# Nanobody variants against a VapC family toxin

The target was a bacterial VapC family toxin of a type II toxin-antitoxin system.

Target sequence: MKTKRLLDSYAVLAYLNGEPAAEAVEQAMKDAEDSGSSLLMSEINIGEVYYILSRKRGPEKADYFFDTILKGLPIEGLPVDFSLILQASRLKAKYPLSYADCFAAAQAIRSEASILTGDPEFKAVEELVTIEWLA

Starting nanobody sequence (numbered sequentially): EVQLVESGGGLVQPGGSLTLSCAASGFIFRFRNMAWYRQAPGKKRELVAAIGLGGSTEYMDSVKGRFTISRDNAKNSVYLQMNSLRAEDTAVYYCARIFGISGDKPSWGQGTLVTVSS

The two are predicted to dock like this:
């Protein structure tokens, strides 16, 4: 039985920037593709990657990433409804996480997925969700 | 380790054709954008063509309609078909793995020399 796995923005940025964690993210994508599935990612965190790239490299580069790379990778974007916003907001009120990380955590809980990340902030929610540490 | 091995360069007359090949290893090829760059003596290395995961392509203006980039994910290879070659196409041609963001740290091959001369 395969546990579902969710990427945060840290993981995708590590892949894009060729950071040490990139190899592990690539292997996770290969493993998902080989099993006929996808890695999960909240649309909030996809948007986070977009604006980070847009600010650092300009909107043309960010559009290129979204249209040619992210759409071509075995990553399923998870939509955000209002009940998820409330769940993420309750996490934000209780735990020392950024709001975007709260969406990743809420999505992972709802999907019964582990979070694949190297962002140490996720240590705050290890009691709620399994963390697969990249770093 | 990442390896990119170019081949197919040589001496050709103006108007002639060459096909460059690049064999890639050491990474998951189908998850990376690939490109050809070239560098003429005394000039900066410049992008010639790029190809994305889904097969979308980009070309510098001076080679549009003459050069075609392609990839074969089963063979971990990228190709550059060069037609109607001109003297100004003379350069060392480099295969590159790129991270999808232009200007990031590409991985380079050793290059293959293309000389266009009468």
């Amino acid at each position: 039985m395969k546990t579902k796995r969710l990427l945060d923005s840290y993981a995708v940025l590590a892949y894009l920037n060729g950071e040490p964690a990139a190899e592990a993210v690539e292997q996770a994508m290969k493993d998902a593709e080989d099993s006929g599935s996808s890695l999960l990612m909240s649309e909030i965190n996809i948007g986070e990657v977009y604006y980070i790239l847009s600010r650092k490299r300009g909107p043309e580069k960010a559009d290129y990433f979204f249209d040619t790379i992210l759409k071509g990778l075995p990553i399923e974007g998870l939509p955000v409804d209002f009940s998820l916003i409330l769940q993420a907001s309750r996490l934000k009120a209780k735990y020392p996480l950024s709001y975007a990380d709260c969406f990743a955590a809420a999505q992972a809980i709802r999907s019964e997925a582990s979070i694949l990340t190297g962002d140490p902030e996720f240590k705050a929610v290890e009691e709620l969700v399994t963390i697969e540490w990249l770093a | 380790e990442v390896q990119l091995v170019e081949s197919g360069g040589g001496l050709v007359q103006p108007g002639g054709s060459l096909t460059l090949s690049c064999a890639a290893s050491g990474f998951i090829f189908r998850f990376r954008n690939m490109a050809w760059y070239r560098q003429a003596p005394g000039k900066k290395r410049e992008l010639v063509a790029a190809i994305g995961l889904g097969g979308s392509t980009e070309y510098m203006d001076s080679v549009k309609g003459r050069f075609t980039i392609s990839r074969d994910n089963a063979k971990n290879s990228v190709y550059l078909q060069m037609n109607s070659l001109r003297a100004e196409d003379t350069a060392v041609y480099y295969c590159a793995r790129i991270f999808g963001i232009s200007g990031d740290k590409p991985s380079w091959g050793q290059g293959t020399l293309v000389t266009v001369s009468s």

All structures and effects on binding were computed rather than measured.

## Binder positions 30–56 and 101

Making R30Q and S56P in the starting binder, the first baseline, lowered predicted binding. Binder R30 in CDR1 had formed a salt bridge with target E33, whereas S56 in CDR2 had only grazed target T68. Glutamine lacks the charge and proline restricts the backbone, but the mutant could not be placed reliably and either may have contributed.

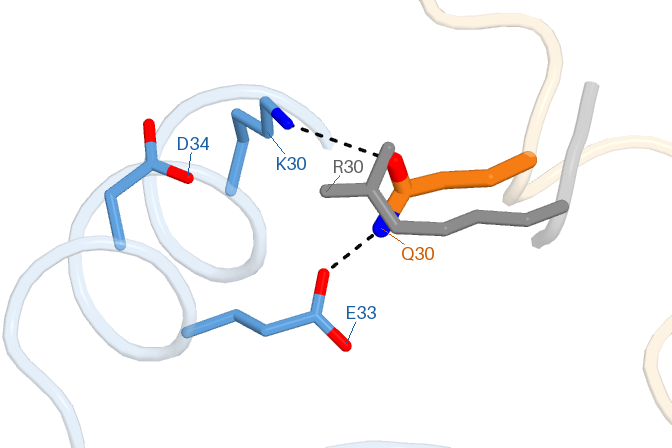
R30Q beside target K30, E33 and D34, with the old side chain gray, the new one orange and target residues blue. Each close-up shows one of several predicted models, with close polar atoms joined by dashes; the text follows the consensus of the predictions, so the two can differ.

For the R32E/L53Q mutant, predicted affinity decreased relative to the baseline. Binder R32 had paired with target E26 and hydrogen-bonded to the target Y15 backbone, while binder L53 had rested on target I69, G72 and L73. No dependable complex emerged; charge repulsion and a polar group on a nonpolar patch were both plausible causes.

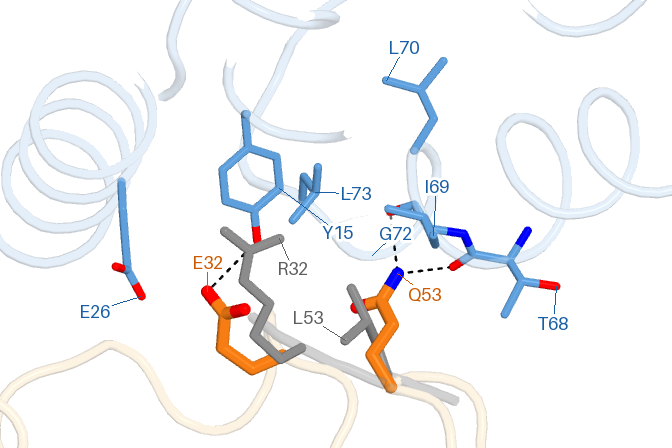
R32E and L53Q with target Y15, E26, I69, G72 and L73.

The R30N substitution reduced predicted affinity. The binding geometry was uncertain, but this single change suggested that the salt bridge to target E33 mattered, since asparagine has neither the reach nor the charge of arginine.

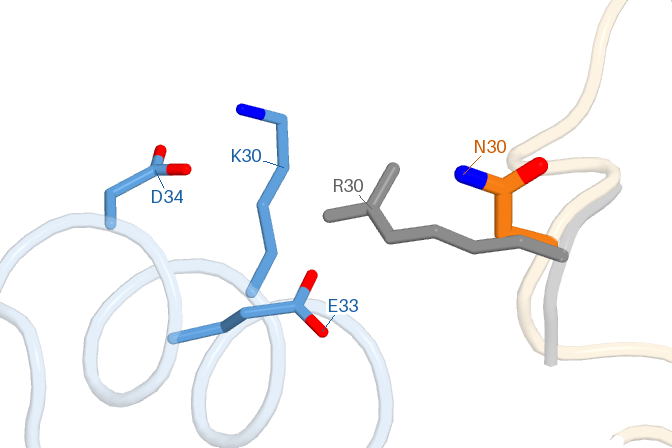
R30N beside target K30, E33 and D34.

When I101L was introduced in CDR3, the modelled complex was weaker. Binder I101 had lain against target L53. Leucine is similarly hydrophobic, so branching may have mattered, although the mutant's placement was too uncertain to tell.

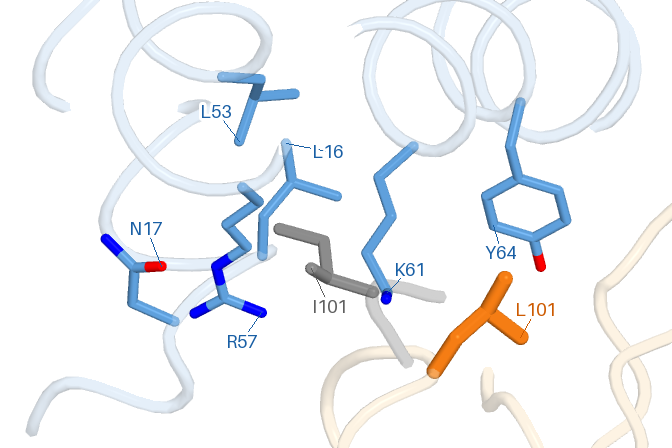
I101L among target L16, L53, K61 and Y64.

Carrying R30Y and G52F, the nanobody was predicted to bind more weakly than the baseline. Tyrosine removed the charge facing target E33, and phenylalanine added bulk where glycine had just brushed target Y64. The model gave no trustworthy arrangement, and the two effects could not be separated.

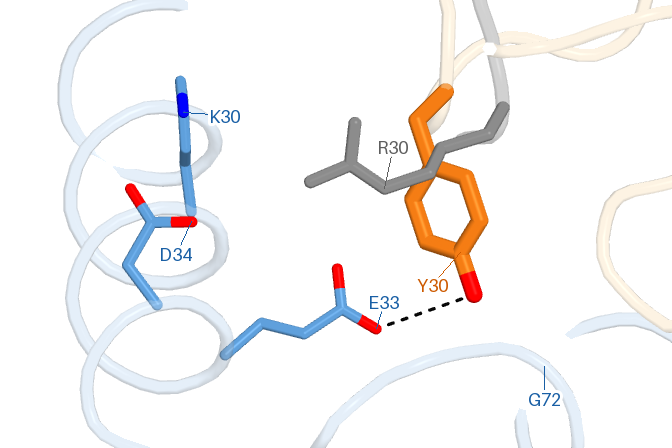
R30Y beside target K30, E33, D34 and G72.

With G52N, predicted binding went up, and this mutant became the baseline. The glancing contact with target Y64 became a hydrogen bond, suggesting that a small amide suited this tyrosine. Elsewhere, binder R30 gained a hydrogen bond to the target G72 backbone, while binder N33 lost contact with target I69.

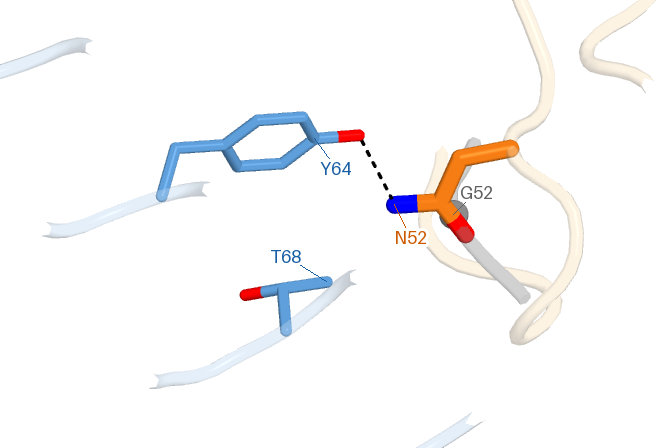
G52N beside target Y64 and T68.

## CDR3 positions 101 and 102, with neighbouring loops

For R32H/I101Y, computed affinity fell below the baseline. Binder H32 hydrogen-bonded to target E26 but lacked arginine's salt bridge and its contacts with target Y15. Binder Y101 kept isoleucine's contacts with target K61 and Y64 and also reached F65 and I69, while binder L53 lost target I69. The losses may have outweighed the ring's wider reach.

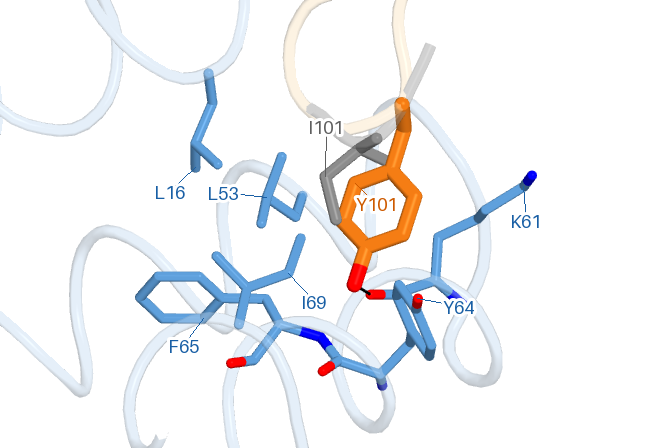
I101Y among target K61, Y64, F65 and I69.

The L53I and S102D substitutions together enhanced predicted affinity, and both were carried forward. Binder I53 retained target I69 and G72 and added L73. Where serine had scarcely met target R57, binder D102 formed salt bridges with both R57 and K61. Binder I101 also gained a backbone hydrogen bond with target L16. Charge complementarity and a closer nonpolar fit could each have helped.

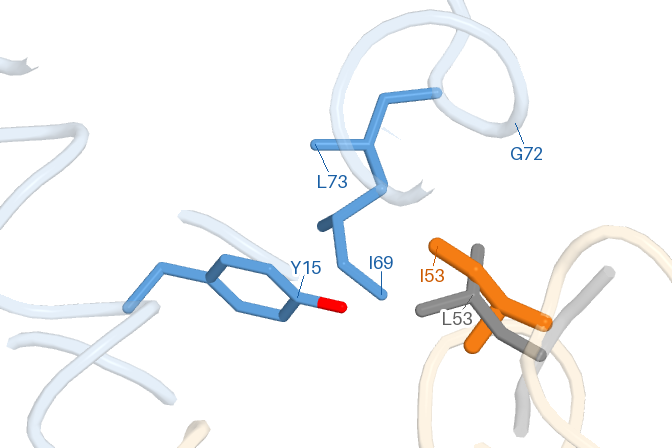
L53I against target Y15, I69, G72 and L73.

Introducing I101R weakened the predicted complex. Isoleucine had nestled against target K61, Y64 and F65, but arginine kept only Y64 and lost the backbone bond to target L16. Binder I53 also lost target G72. A positive charge was probably unwelcome near target R57 and K61.

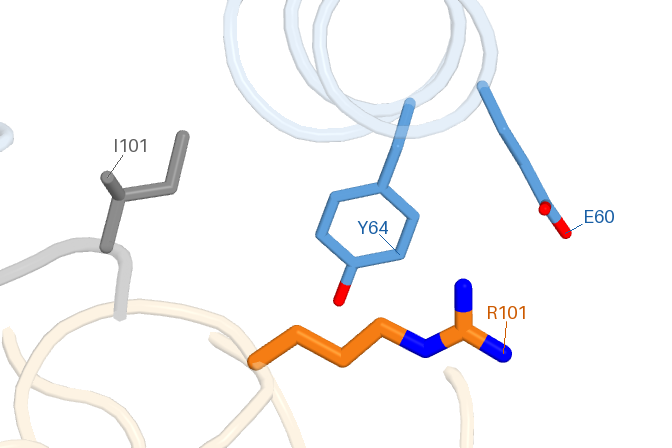
I101R near target E60 and Y64, with the old binder laid onto the new pose.

Carrying I101Y and D102R, the nanobody was expected to be a far weaker binder. Binder Y101 touched target Y64 and I69 but gave up L16, K61 and F65. Binder R102 found no stable partner in place of aspartate's salt bridges, consistent with repulsion from target R57 and K61, although its share of the decline was not isolated.

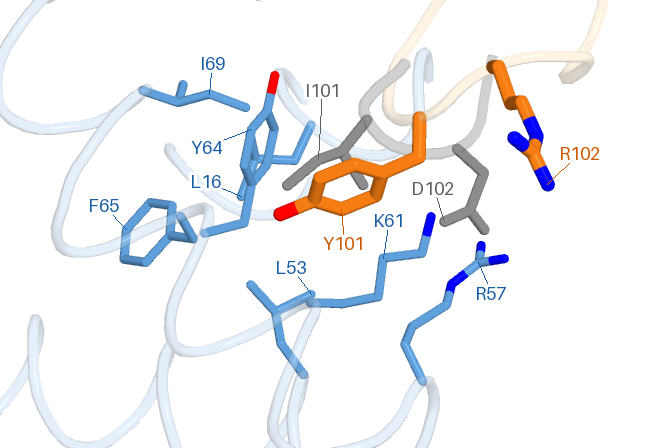
I101Y and D102R with target L16, R57, K61, Y64 and I69.

## CDR3 and the CDR1 residues 30–33

Making F99P left predicted binding about the same, and the baseline was retained. Phenylalanine had rested on target G18, whereas proline only skimmed target Y15, N17 and G18. The aromatic ring therefore appeared dispensable.

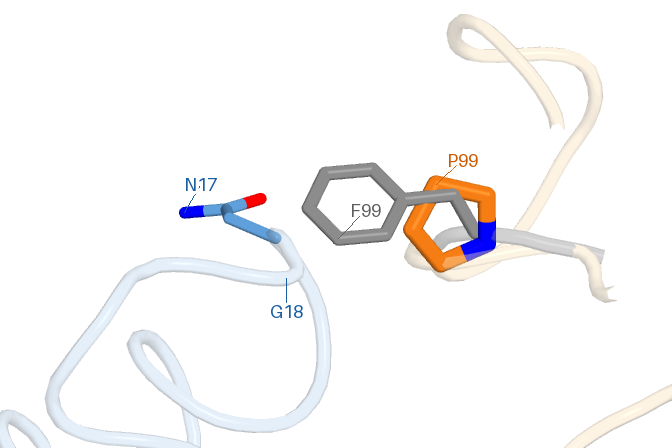
F99P beside target N17 and G18.

For F31L/N33T, predicted affinity dropped far below the baseline. Binder F31 had occupied a site formed by target Y15, E26, M29, K30, L73 and P74, and binder N33 had hydrogen-bonded to target Y64. Leucine may have underfilled the site, or threonine missed the bond, but no reliable structure was obtained.

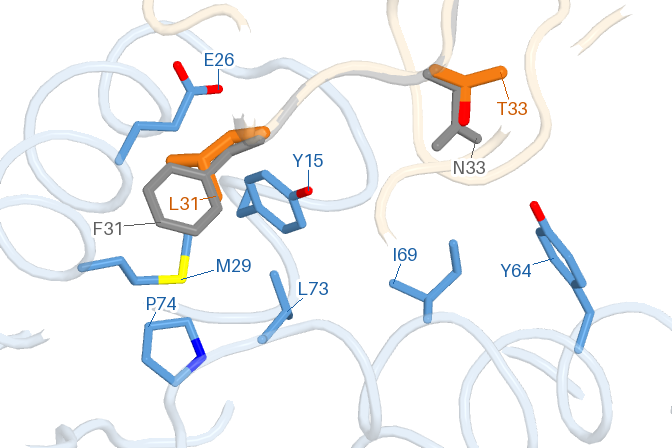
F31L and N33T laid onto the earlier design's pose, with target Y15, M29, Y64, L73 and P74.

The N33Y and D102E substitutions greatly reduced computed affinity. Binder Y33 leaned on target Y64 without asparagine's hydrogen bond, and binder E102 kept the salt bridge to target R57 but not to K61. These polar interactions seemed sensitive to side-chain size, even where charge was preserved.

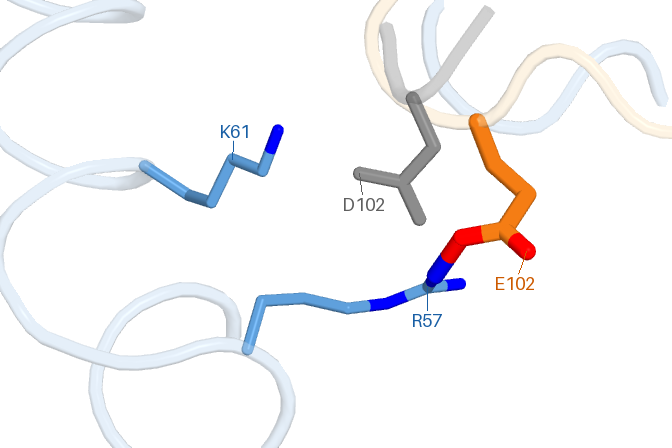
D102E beside target R57 and K61.

When R30S and I101F were introduced, the modelled complex was much weaker. Binder S30 lost arginine's links to target E33 and G72. Binder F101 reached target L53 and R57 but lost F65 and the backbone bond to L16, and binder D102 no longer paired with target R57. Renewed contacts between binder R32 and target Y15 apparently did not compensate.

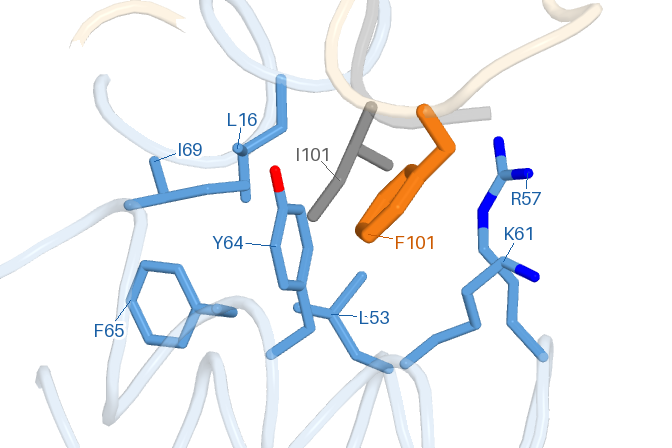
I101F among target L16, L53, R57, K61, Y64 and F65.

Carrying F99L, the nanobody was predicted to bind more strongly and became the baseline. Leucine traded the ring's contact with target G18 for light touches along target Y15 to G18, which did not itself explain the gain. The benefit may have been indirect: binder R32 regained its contact and hydrogen bond with target Y15, and binder I101 added a backbone hydrogen bond to target K61.

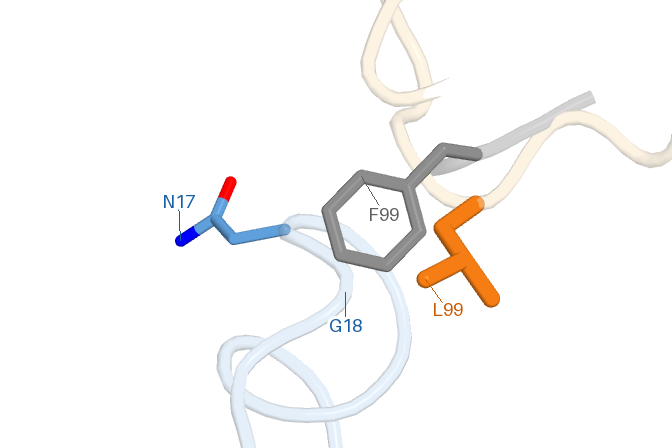
F99L beside target N17 and G18.

With I101E, predicted binding went down sharply. Glutamate kept the backbone hydrogen bonds and the contact with target L16, but no longer lay against target K61, Y64 and F65. Binder D102 lost its salt bridge to target K61, and binder R32 its hydrogen bond to target Y15. Despite the nearby positive charges, this position seemed to need a hydrophobic side chain.

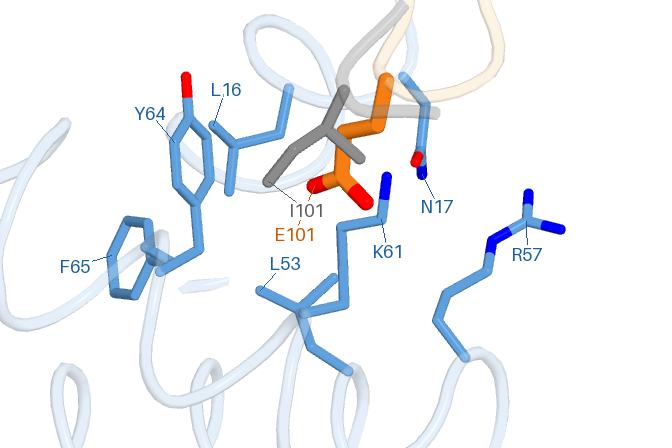
I101E among target L16, R57, K61, Y64 and F65.

## The whole interface

The best design carried G52N, L53I, F99L and S102D. Its predicted binding ranked far above that of the starting nanobody, and its interface was modelled with confidence.

Final sequence: EVQLVESGGGLVQPGGSLTLSCAASGFIFRFRNMAWYRQAPGKKRELVAAINIGGSTEYMDSVKGRFTISRDNAKNSVYLQMNSLRAEDTAVYYCARILGIDGDKPSWGQGTLVTVSS

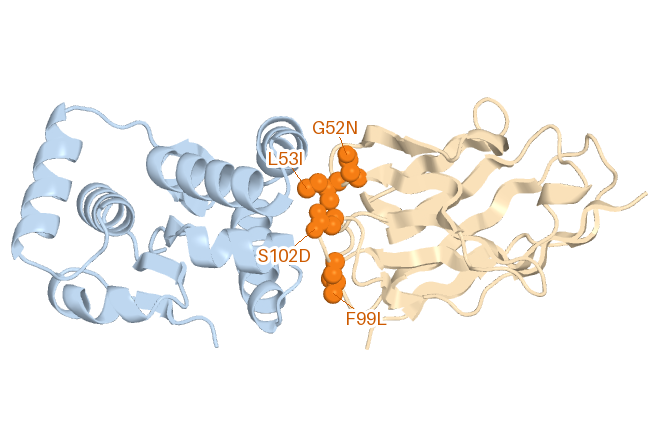
The final complex, with the target pale blue, the binder pale orange and side chains that differ from the start as orange spheres.

In CDR1, the predictions favored arginines at 30 and 32 opposite target E33 and E26, phenylalanine at 31 against target M29, K30, L73 and P74, and asparagine at 33 bonded to target Y64. Of these positions, only 30 was varied alone. In CDR2, they favored a hydrophobic residue at 53 over target I69, G72 and L73, and asparagine over glycine at 52, although its hydrogen bond was not among the final contacts.

In CDR3, they favored leucine at 99, isoleucine at 101 against target L16, K61, Y64 and F65, and aspartate at 102 facing target R57 and K61. They argued against removing the CDR1 arginines or replacing I101, whether with a charged residue or even leucine. Aromatic rings at 33, 52 or 101, leucine at 31, glutamine at 53, and arginine or glutamate at 102 also appeared best avoided, though that evidence came only from double mutants.